Designing a helical minibinder against a PBP domain-containing protein

The target is a PBP domain-containing protein from Pseudomonadota. The binder is a 73-residue miniprotein that faces it with two helices.

Target sequence: MRIFLTFWVFFTLAFADSAFARTVYVIANPSIQVSKLTQDELEKIYLLRQPYWPDGRAIVPVNREASSDLREFFSNLVLKQSMRSLSNYWDQMHFRGKSPPVVQGSNESVIAFVRKIPGAIGYVEELANLDGVKVMAELP

Starting binder sequence: MSEEEEIIERLLRYKRKSQKTFNAMLSALAIEVDNGKVDDEDFLLAYRFYILFQRAWEELIKEVKERFEEEEE

Predicted complex (target, then binder):
Amino acid sequence: MRIFLTFWVFFTLAFADSAFARTVYVIANPSIQVSKLTQDELEKIYLLRQPYWPDGRAIVPVNREASSDLREFFSNLVLKQSMRSLSNYWDQMHFRGKSPPVVQGSNESVIAFVRKIPGAIGYVEELANLDGVKVMAELP
Amino acid sequence: MSEEEEIIERLLRYKRKSQKTFNAMLSALAIEVDNGKVDDEDFLLAYRFYILFQRAWEELIKEVKERFEEEEE
Repeated sequence: MRIFLTFWVFFTLAFADSAFARTVYVIANPSIQVSKLTQDELEKIYLLRQPYWPDGRAIVPVNREASSDLREFFSNLVLKQSMRSLSNYWDQMHFRGKSPPVVQGSNESVIAFVRKIPGAIGYVEELANLDGVKVMAELP
Repeated sequence: MSEEEEIIERLLRYKRKSQKTFNAMLSALAIEVDNGKVDDEDFLLAYRFYILFQRAWEELIKEVKERFEEEEE
């Protein structure tokens, strides 16, 4: 009995560590002259509360699709809101004649979009093929 | 819910559906730019068309709301 209890606790702790070993990279178009961003700045950007870079260029925030685990992780950590709360937020913004951030369906498409669109910022889980973008933050 | 609110919500439902389709198109084109099958200028043109499409929807919603406000006066 005690041996199985000890093994079970050790086994669950090993899985818990694996579940929290996630790094998300915030990337931006290389023409953007800001080098690093805080989570507070990212929150303002993705809620459309900060629409311009310091040089006056429009910020183009890029989201993943609503079903994405990556988008849920980013939303919980950075925006401090559930996907349901954010859905309500964007419904209200739509009523005000605003549009939510553009959506890209994969890490590859986010990287490609950010590489080409001036003012663009996105988030990805992988660092592969980041030539032509700059890393603005590592999350958590 | 008023007649105005019902019409606006229906328009917003169509706007969201059309934006989902356009976002999927932009995602596919972004990959094809990386593959060299679409050049940078054509991708930028598609993105500018997406922006125009968004503004057209926003203007439609605004005009519908303004017409209801005129009818109330």

The site on the target has three parts. At one end is a helix carrying Asp91, His94 and Phe95. A loop from Gly97 to Gly105 crosses the middle. At the other end, a helix carries Glu108, Ser109, Ala112, Phe113 and Arg115, with Lys116 and Ile117 just beyond it.

All structures and binding effects here come from computation, not from measurement. Each step modifies the best design so far, called the reference, and is compared with it. The starting binder is the first reference.

Step 1. The binder's asparagine 23, in the first helix, and tyrosine 50, in the second, both change to valine. In the modelled complex, this variant binds far less favorably than the reference. Originally Asn23 rests against the target's Val103 and Tyr50 against its Val102. The variant has no reliable placement, so its contacts cannot be read. Valine might seem a natural partner for other valines, but it lacks asparagine's amide and tyrosine's reach. This step cannot apportion the damage between the substitutions, and neither is kept.

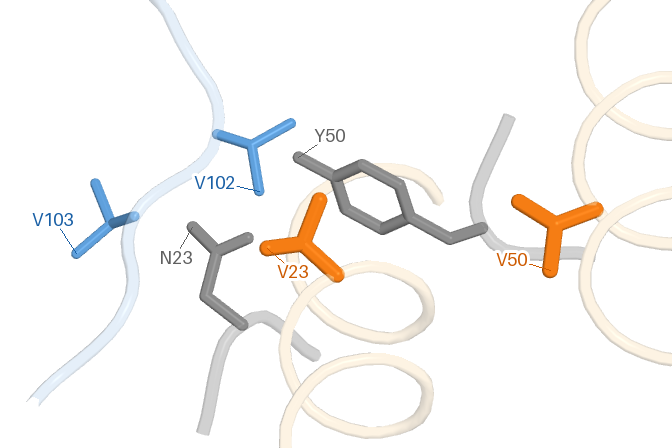
Asparagine 23 and tyrosine 50 to valine beside the target's Val102 and Val103, with old side chains gray, new ones orange and target residues blue. In every panel, a dashed line is a polar contact in that particular model; a bond that most other predictions lack is treated as absent in the text.

Step 2. Asparagine 23 alone changes to arginine. The predicted effect on binding is strongly detrimental. The contact with the target's Val103 gives way to a complex too uncertain to interpret. A long, charged side chain is plausibly a poor replacement for a compact, neutral amide lying so close to the target's loop. Asn23 stays.

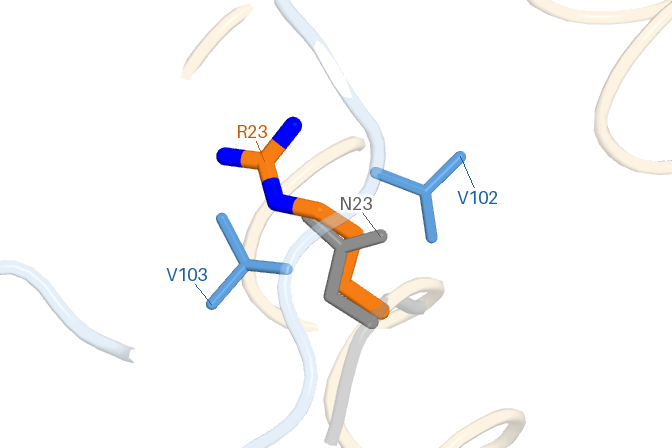
Asparagine 23 to arginine, with the target's Val102 and Val103.

Step 3. Serine 27, one turn further along the first helix, changes to isoleucine. The target is expected to be bound much worse than by the reference. Ser27 lies against the target's Gln104 and hydrogen-bonds to it and to the backbone of Gly105. With isoleucine, no dependable binding arrangement emerges. The substitution removes a hydroxyl and adds branched bulk, and either could matter at such close quarters. It is discarded.

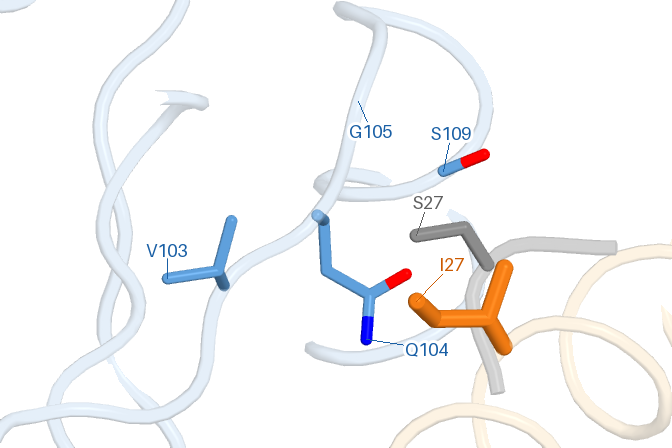
Serine 27 to isoleucine, with the target's Val103, Gln104, Gly105 and Ser109.

Step 4. Arginine 16, in the first helix, changes to tryptophan. I'd call this a predicted loser for binding. Arg16 forms a salt bridge with the target's Asp91 and leans on His94, whereas Trp16 lies against Pro100. Elsewhere, the binder's Ile8 leaves Phe95, Gln19 loses its hydrogen bond to Ser99, and Glu58 leaves Gly97. The new ring contact apparently cannot repay the lost charge pair and these wider disturbances, so arginine remains.

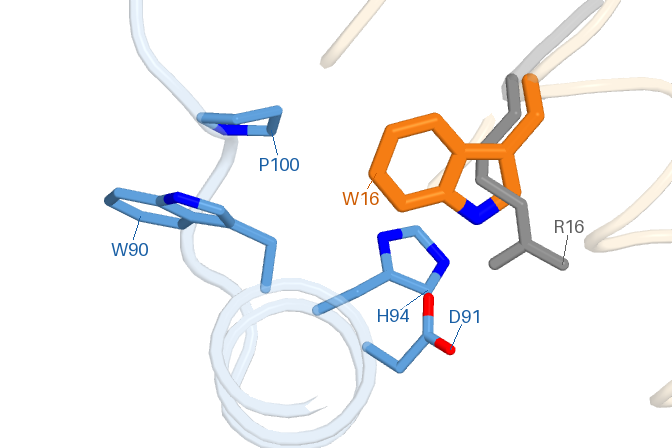
Arginine 16 to tryptophan, with the target's Trp90, Asp91, His94 and Pro100.

Step 5. Phenylalanine 43, in the second helix, changes to tryptophan. The binder is predicted to bind much more loosely. Phe43 nestles against the target's Phe113, Lys116 and Ile117. Trp43 retains Phe113 and Lys116 but loses Ile117. That visible change is modest for so large a penalty, though it suggests that this hydrophobic patch fits a phenyl ring better than a wider indole. The reference is unchanged.

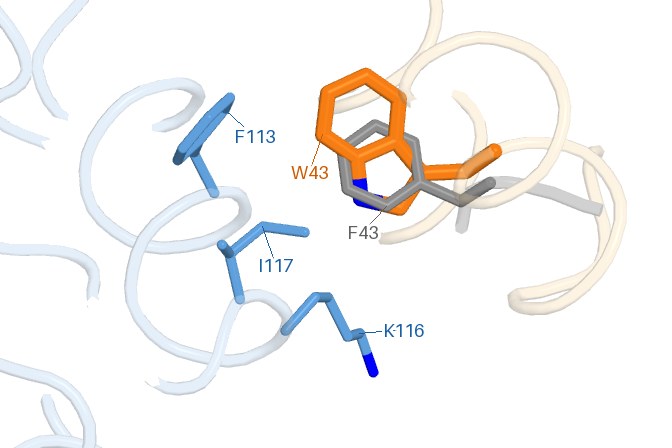
Phenylalanine 43 to tryptophan, with the target's Phe113, Lys116 and Ile117.

Step 6. Alanine 30, in the first helix, changes to aspartate. Computationally, the variant binds far less favorably than the reference. Ala30 sits against the target's Ser109, while the aspartate variant cannot be positioned with confidence. A carboxylate here would probably have to shed water near the nonpolar Ala112 and Phe113, and it might also be repelled by Glu108. The substitution is dropped.

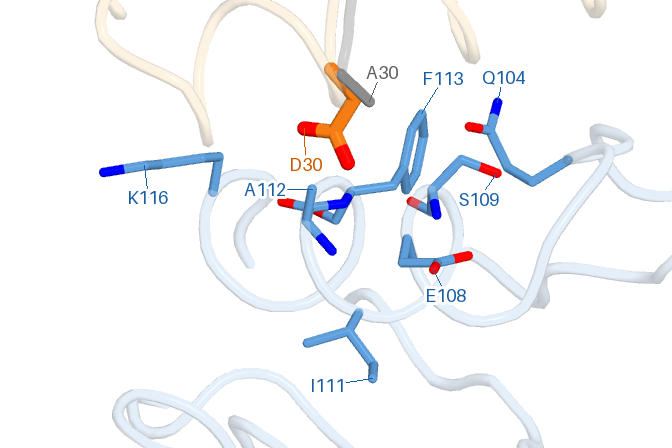
Alanine 30 to aspartate, laid onto the reference pose, with target residues including Glu108, Ser109, Ala112 and Phe113.

Step 7. Isoleucine 8 changes to leucine and alanine 30 to valine, both in the first helix. The computed effect on binding is favorable. Leu8 touches the target's Phe95, as isoleucine does. Val30 keeps the contact with Ser109 and extends to Ala112, which the binder's Asp34 gives up. The binder's Asn23 also gains Val102, and its Gln54 gains Ser99. Better nonpolar filling at position 30 is an attractive explanation, consistent with the aspartate result, but neither substitution is tested alone. Both enter the new reference.

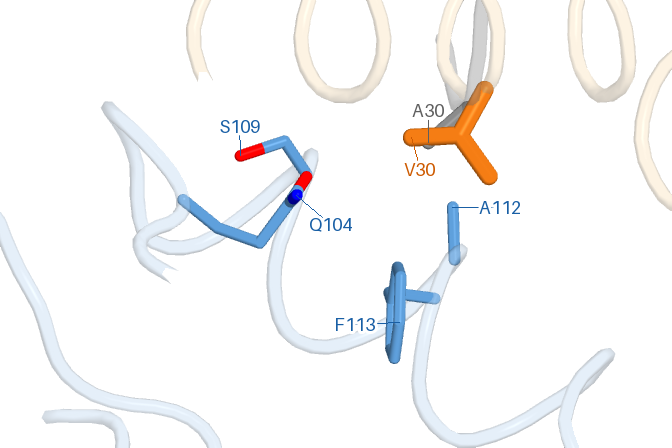
Alanine 30 to valine, with the target's Gln104, Ser109, Ala112 and Phe113.

Step 8. Isoleucine 31, in the first helix, changes to valine. The target should be bound about as well as by the reference, according to the prediction. Both side chains lie against the target's Glu108 and Ser109, and in the variant the binder's Asp34 regains Ala112. Isoleucine's extra carbon seems to contribute little. With no advantage to the change, Ile31 stays.

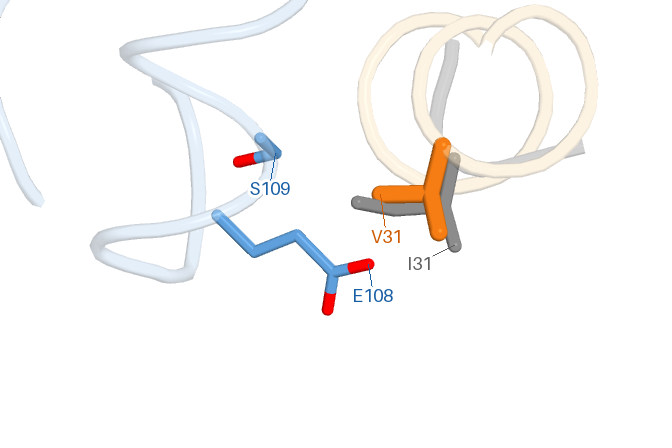
Isoleucine 31 to valine, with the target's Glu108 and Ser109.

Step 9. Asparagine 23 changes to valine, this time on its own. I'd call this a heavy loser for predicted binding. In the current reference, Asn23 touches the target's Val102 and Val103 and hydrogen-bonds to the backbone of Val103. The valine variant has no trustworthy pose. Note that a hydrophobic target residue still presents polar backbone groups, which an amide can satisfy and valine cannot. This substitution may be enough to account for step 1, leaving the importance of Tyr50 unresolved. Asn23 is retained.

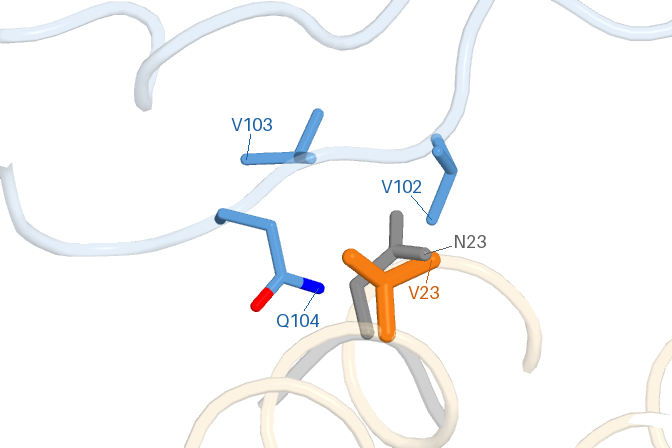
Asparagine 23 to valine, laid onto the reference pose, with the target's Val102, Val103 and Gln104.

Step 10. Leucine 12, in the first helix, changes to isoleucine. The binder is now expected to bind tighter. Both isomers pack against the target's His94 and Phe95. Elsewhere, the binder's Lys62 gains Gly97, while Asn23 slips off Val102 and Lys65 stops packing on Phe95. The contacts do not really explain the gain, although the different branching may fit the target's rings more closely. This variant becomes the reference.

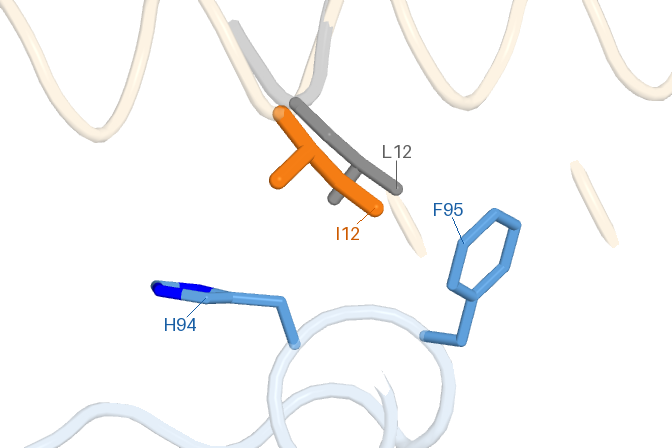
Leucine 12 to isoleucine, with the target's His94 and Phe95.

Step 11. Serine 27 changes to glutamine and phenylalanine 43 to tyrosine. In the model of the complex, the variant binds less favorably than the reference. Gln27 preserves the hydrogen bond to the target's Gly105 backbone and reaches Ser109, but now only packs against Gln104. Tyr43 keeps Lys116 and Ile117 and loses Phe113. The binder's Lys15 also stops packing on His94, while Ile61 gains Gly97 and Lys65 regains Phe95. Both substitutions enlarge positions where added size has already fared badly, so either could be responsible. Neither is carried forward.

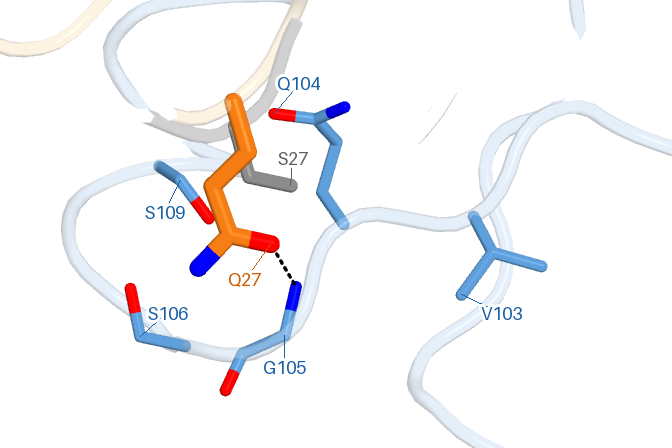
Serine 27 to glutamine, with the target's Val103, Gln104, Gly105, Ser106 and Ser109.

Step 12. Leucine 8 and glutamine 54, the latter in the second helix, both change to serine. The modelled effect on binding is detrimental. Ser8 still touches the target's Phe95, but offers the ring little nonpolar surface. Ser54 only grazes Ser99, against which glutamine rests. The binder's Lys65 again picks up Phe95. Thinner packing at either shortened position could explain the result, and the reference stands.

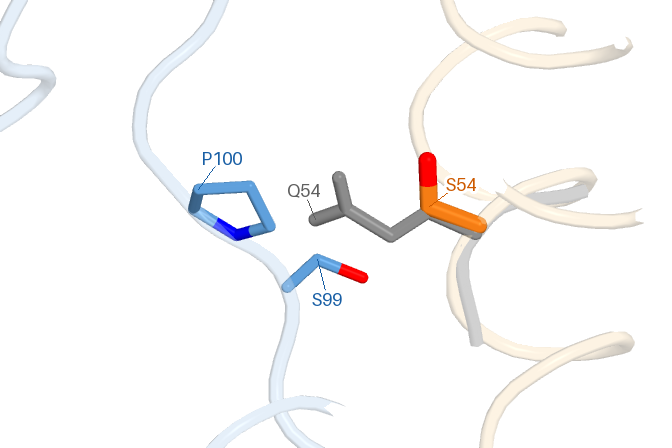
Glutamine 54 to serine, with the target's Ser99 and Pro100.

Step 13. Asparagine 23 changes to tyrosine and glutamine 54 to leucine. The prediction is that the target will be bound far worse than by the reference. Tyr23 covers the target's Val102 and Val103 but forfeits the backbone hydrogen bond, while Leu54 maintains contact with Ser99. The binder also loses the hydrogen bonds from Gln19 to Ser99 and from Ser27 to Gly105, and Tyr50 leaves Val102. The new ring may be prying the binder off the loop. That would agree with the sensitivity of position 23, though Leu54 could contribute. Both are discarded.

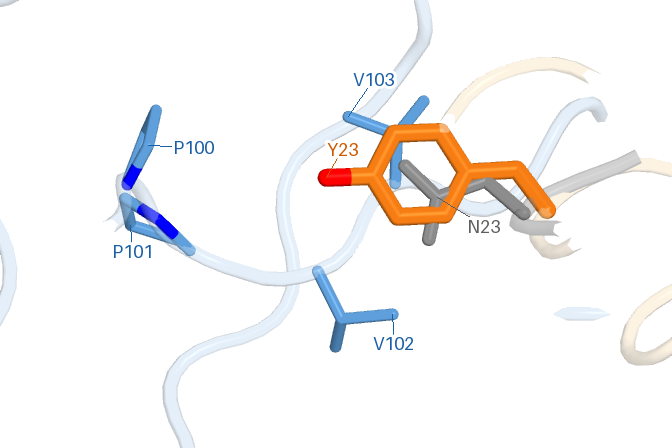
Asparagine 23 to tyrosine, with the target's Pro100, Pro101, Val102 and Val103.

Step 14. Serine 27 changes to alanine and isoleucine 31 to valine. I'd call the pair roughly neutral for predicted binding. Val31 still meets the target's Glu108 and Ser109. Ala27 gives up the hydrogen bonds to Gln104 and Gly105 and merely brushes Gln104 and Ser109. Since Val31 is neutral in step 8, those bonds appear dispensable. Set beside isoleucine and glutamine, alanine suggests that smallness matters more than polarity at position 27. The reference keeps Ser27 and Ile31.

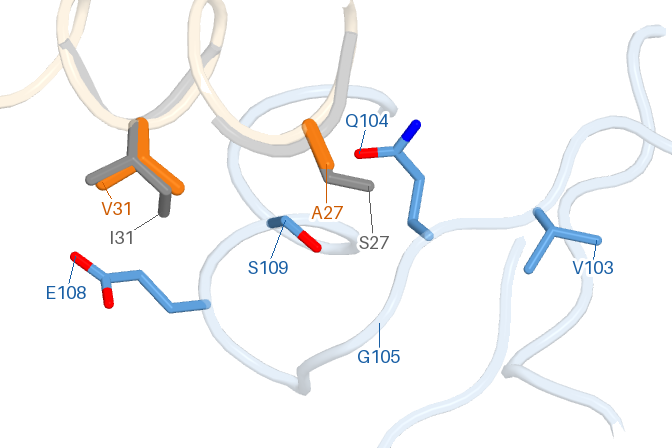
Isoleucine 31 to valine and serine 27 to alanine, with the target's Val103, Gln104, Gly105, Glu108 and Ser109.

Step 15. Leucine 8 returns to isoleucine, and its neighbor glutamate 9 changes to asparagine. The binder is expected to bind much as before. Ile8 retains the contact with the target's Phe95, whereas Asn9 hardly reaches the ring that Glu9 touches. The binder's Lys65 gains packing on Phe95, and Gln19 loses its hydrogen bond to Ser99. Position 8 seems to accept either isomer, which hints, without proving it, that Val30 supplies the gain in step 7. Neither substitution is adopted.

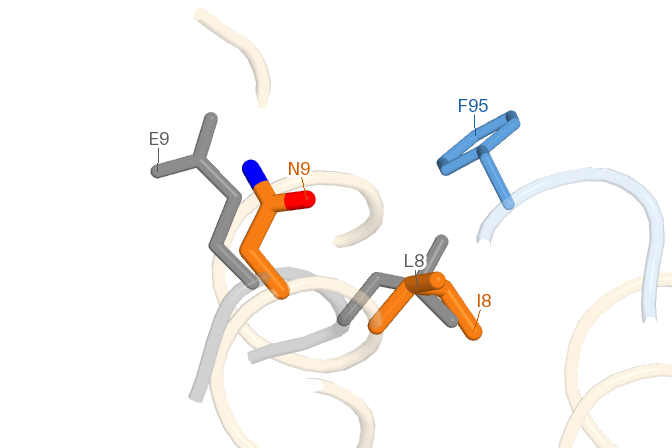
Leucine 8 to isoleucine and glutamate 9 to asparagine, with the target's Phe95.

Step 16. Lysine 15, in the first helix, changes to asparagine. As modelled, the variant binds less favorably than the reference. Lys15 lies along the target's His94 and hydrogen-bonds to His94, Ser99 and the backbone of Lys98. Asn15 scarcely reaches His94 and Ser99. The binder's Glu58 also loses its packing on Lys98 and its bond to the Ser99 backbone. Gln54 trades packing on Ser99 for a hydrogen bond, and Ile61 gains Gly97, but these evidently do not compensate. Asparagine is probably too short to link the target's helix and loop, so lysine stays.

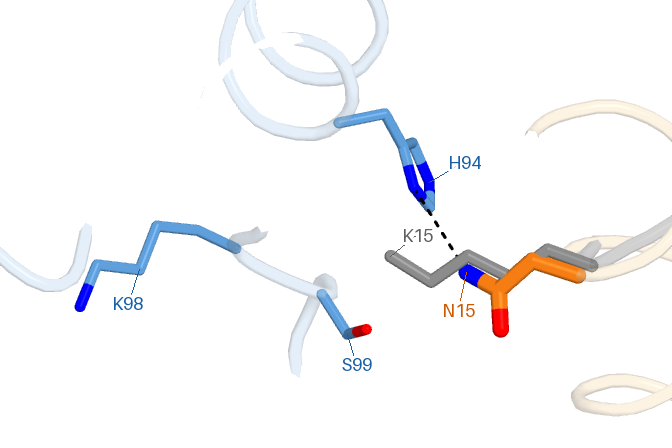
Lysine 15 to asparagine, with the target's His94, Lys98 and Ser99.

The best design overall is the one from step 10, combining isoleucine 8 to leucine, leucine 12 to isoleucine and alanine 30 to valine. It is predicted to bind better than the starting binder, and its interface is modelled with confidence.

Final binder sequence: MSEEEEILERLIRYKRKSQKTFNAMLSALVIEVDNGKVDDEDFLLAYRFYILFQRAWEELIKEVKERFEEEEE

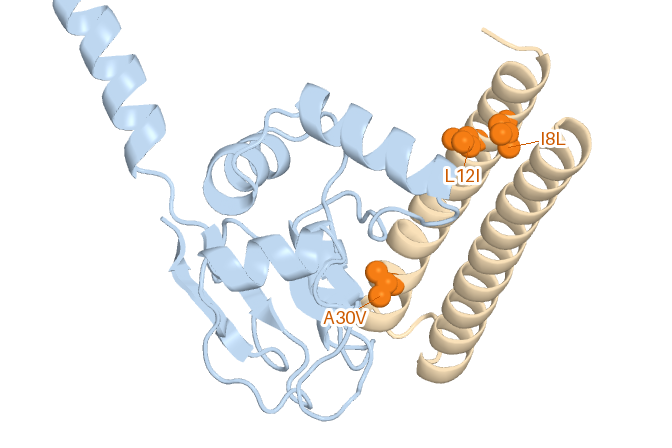
The whole final complex, with the target pale blue, the binder pale orange and the side chains that differ from the start as orange spheres.

What does this target want from a binder? Against its His94 and Phe95, the predictions favor aliphatic side chains: isoleucine at binder position 12, and leucine or isoleucine at 8. Beside them they favor long, basic residues, with Lys15 reaching into the loop and Arg16 pairing with the target's Asp91.

Along the loop, they favor asparagine at binder position 23, where every replacement tried comes with a large predicted loss, and a small residue, serine or alanine, at 27. At the far helix, they favor a small nonpolar side chain at 30, valine in the best design, isoleucine or valine at 31, and phenylalanine at 43 against the target's Phe113, Lys116 and Ile117. The binder's salt bridges from Asp34 to Arg115 and from Asp40 to Lys116, and its Tyr47 and Glu58 contacts, are present in the final model but untested.

The predictions argue against bulk at binder positions 23, 27 and 43, aspartate at 30, a shortened side chain at 15 and an aromatic ring in place of the charge at 16. Across the site, they favor modest adjustments to nonpolar shape that leave the polar contacts at 15, 16 and 23 intact.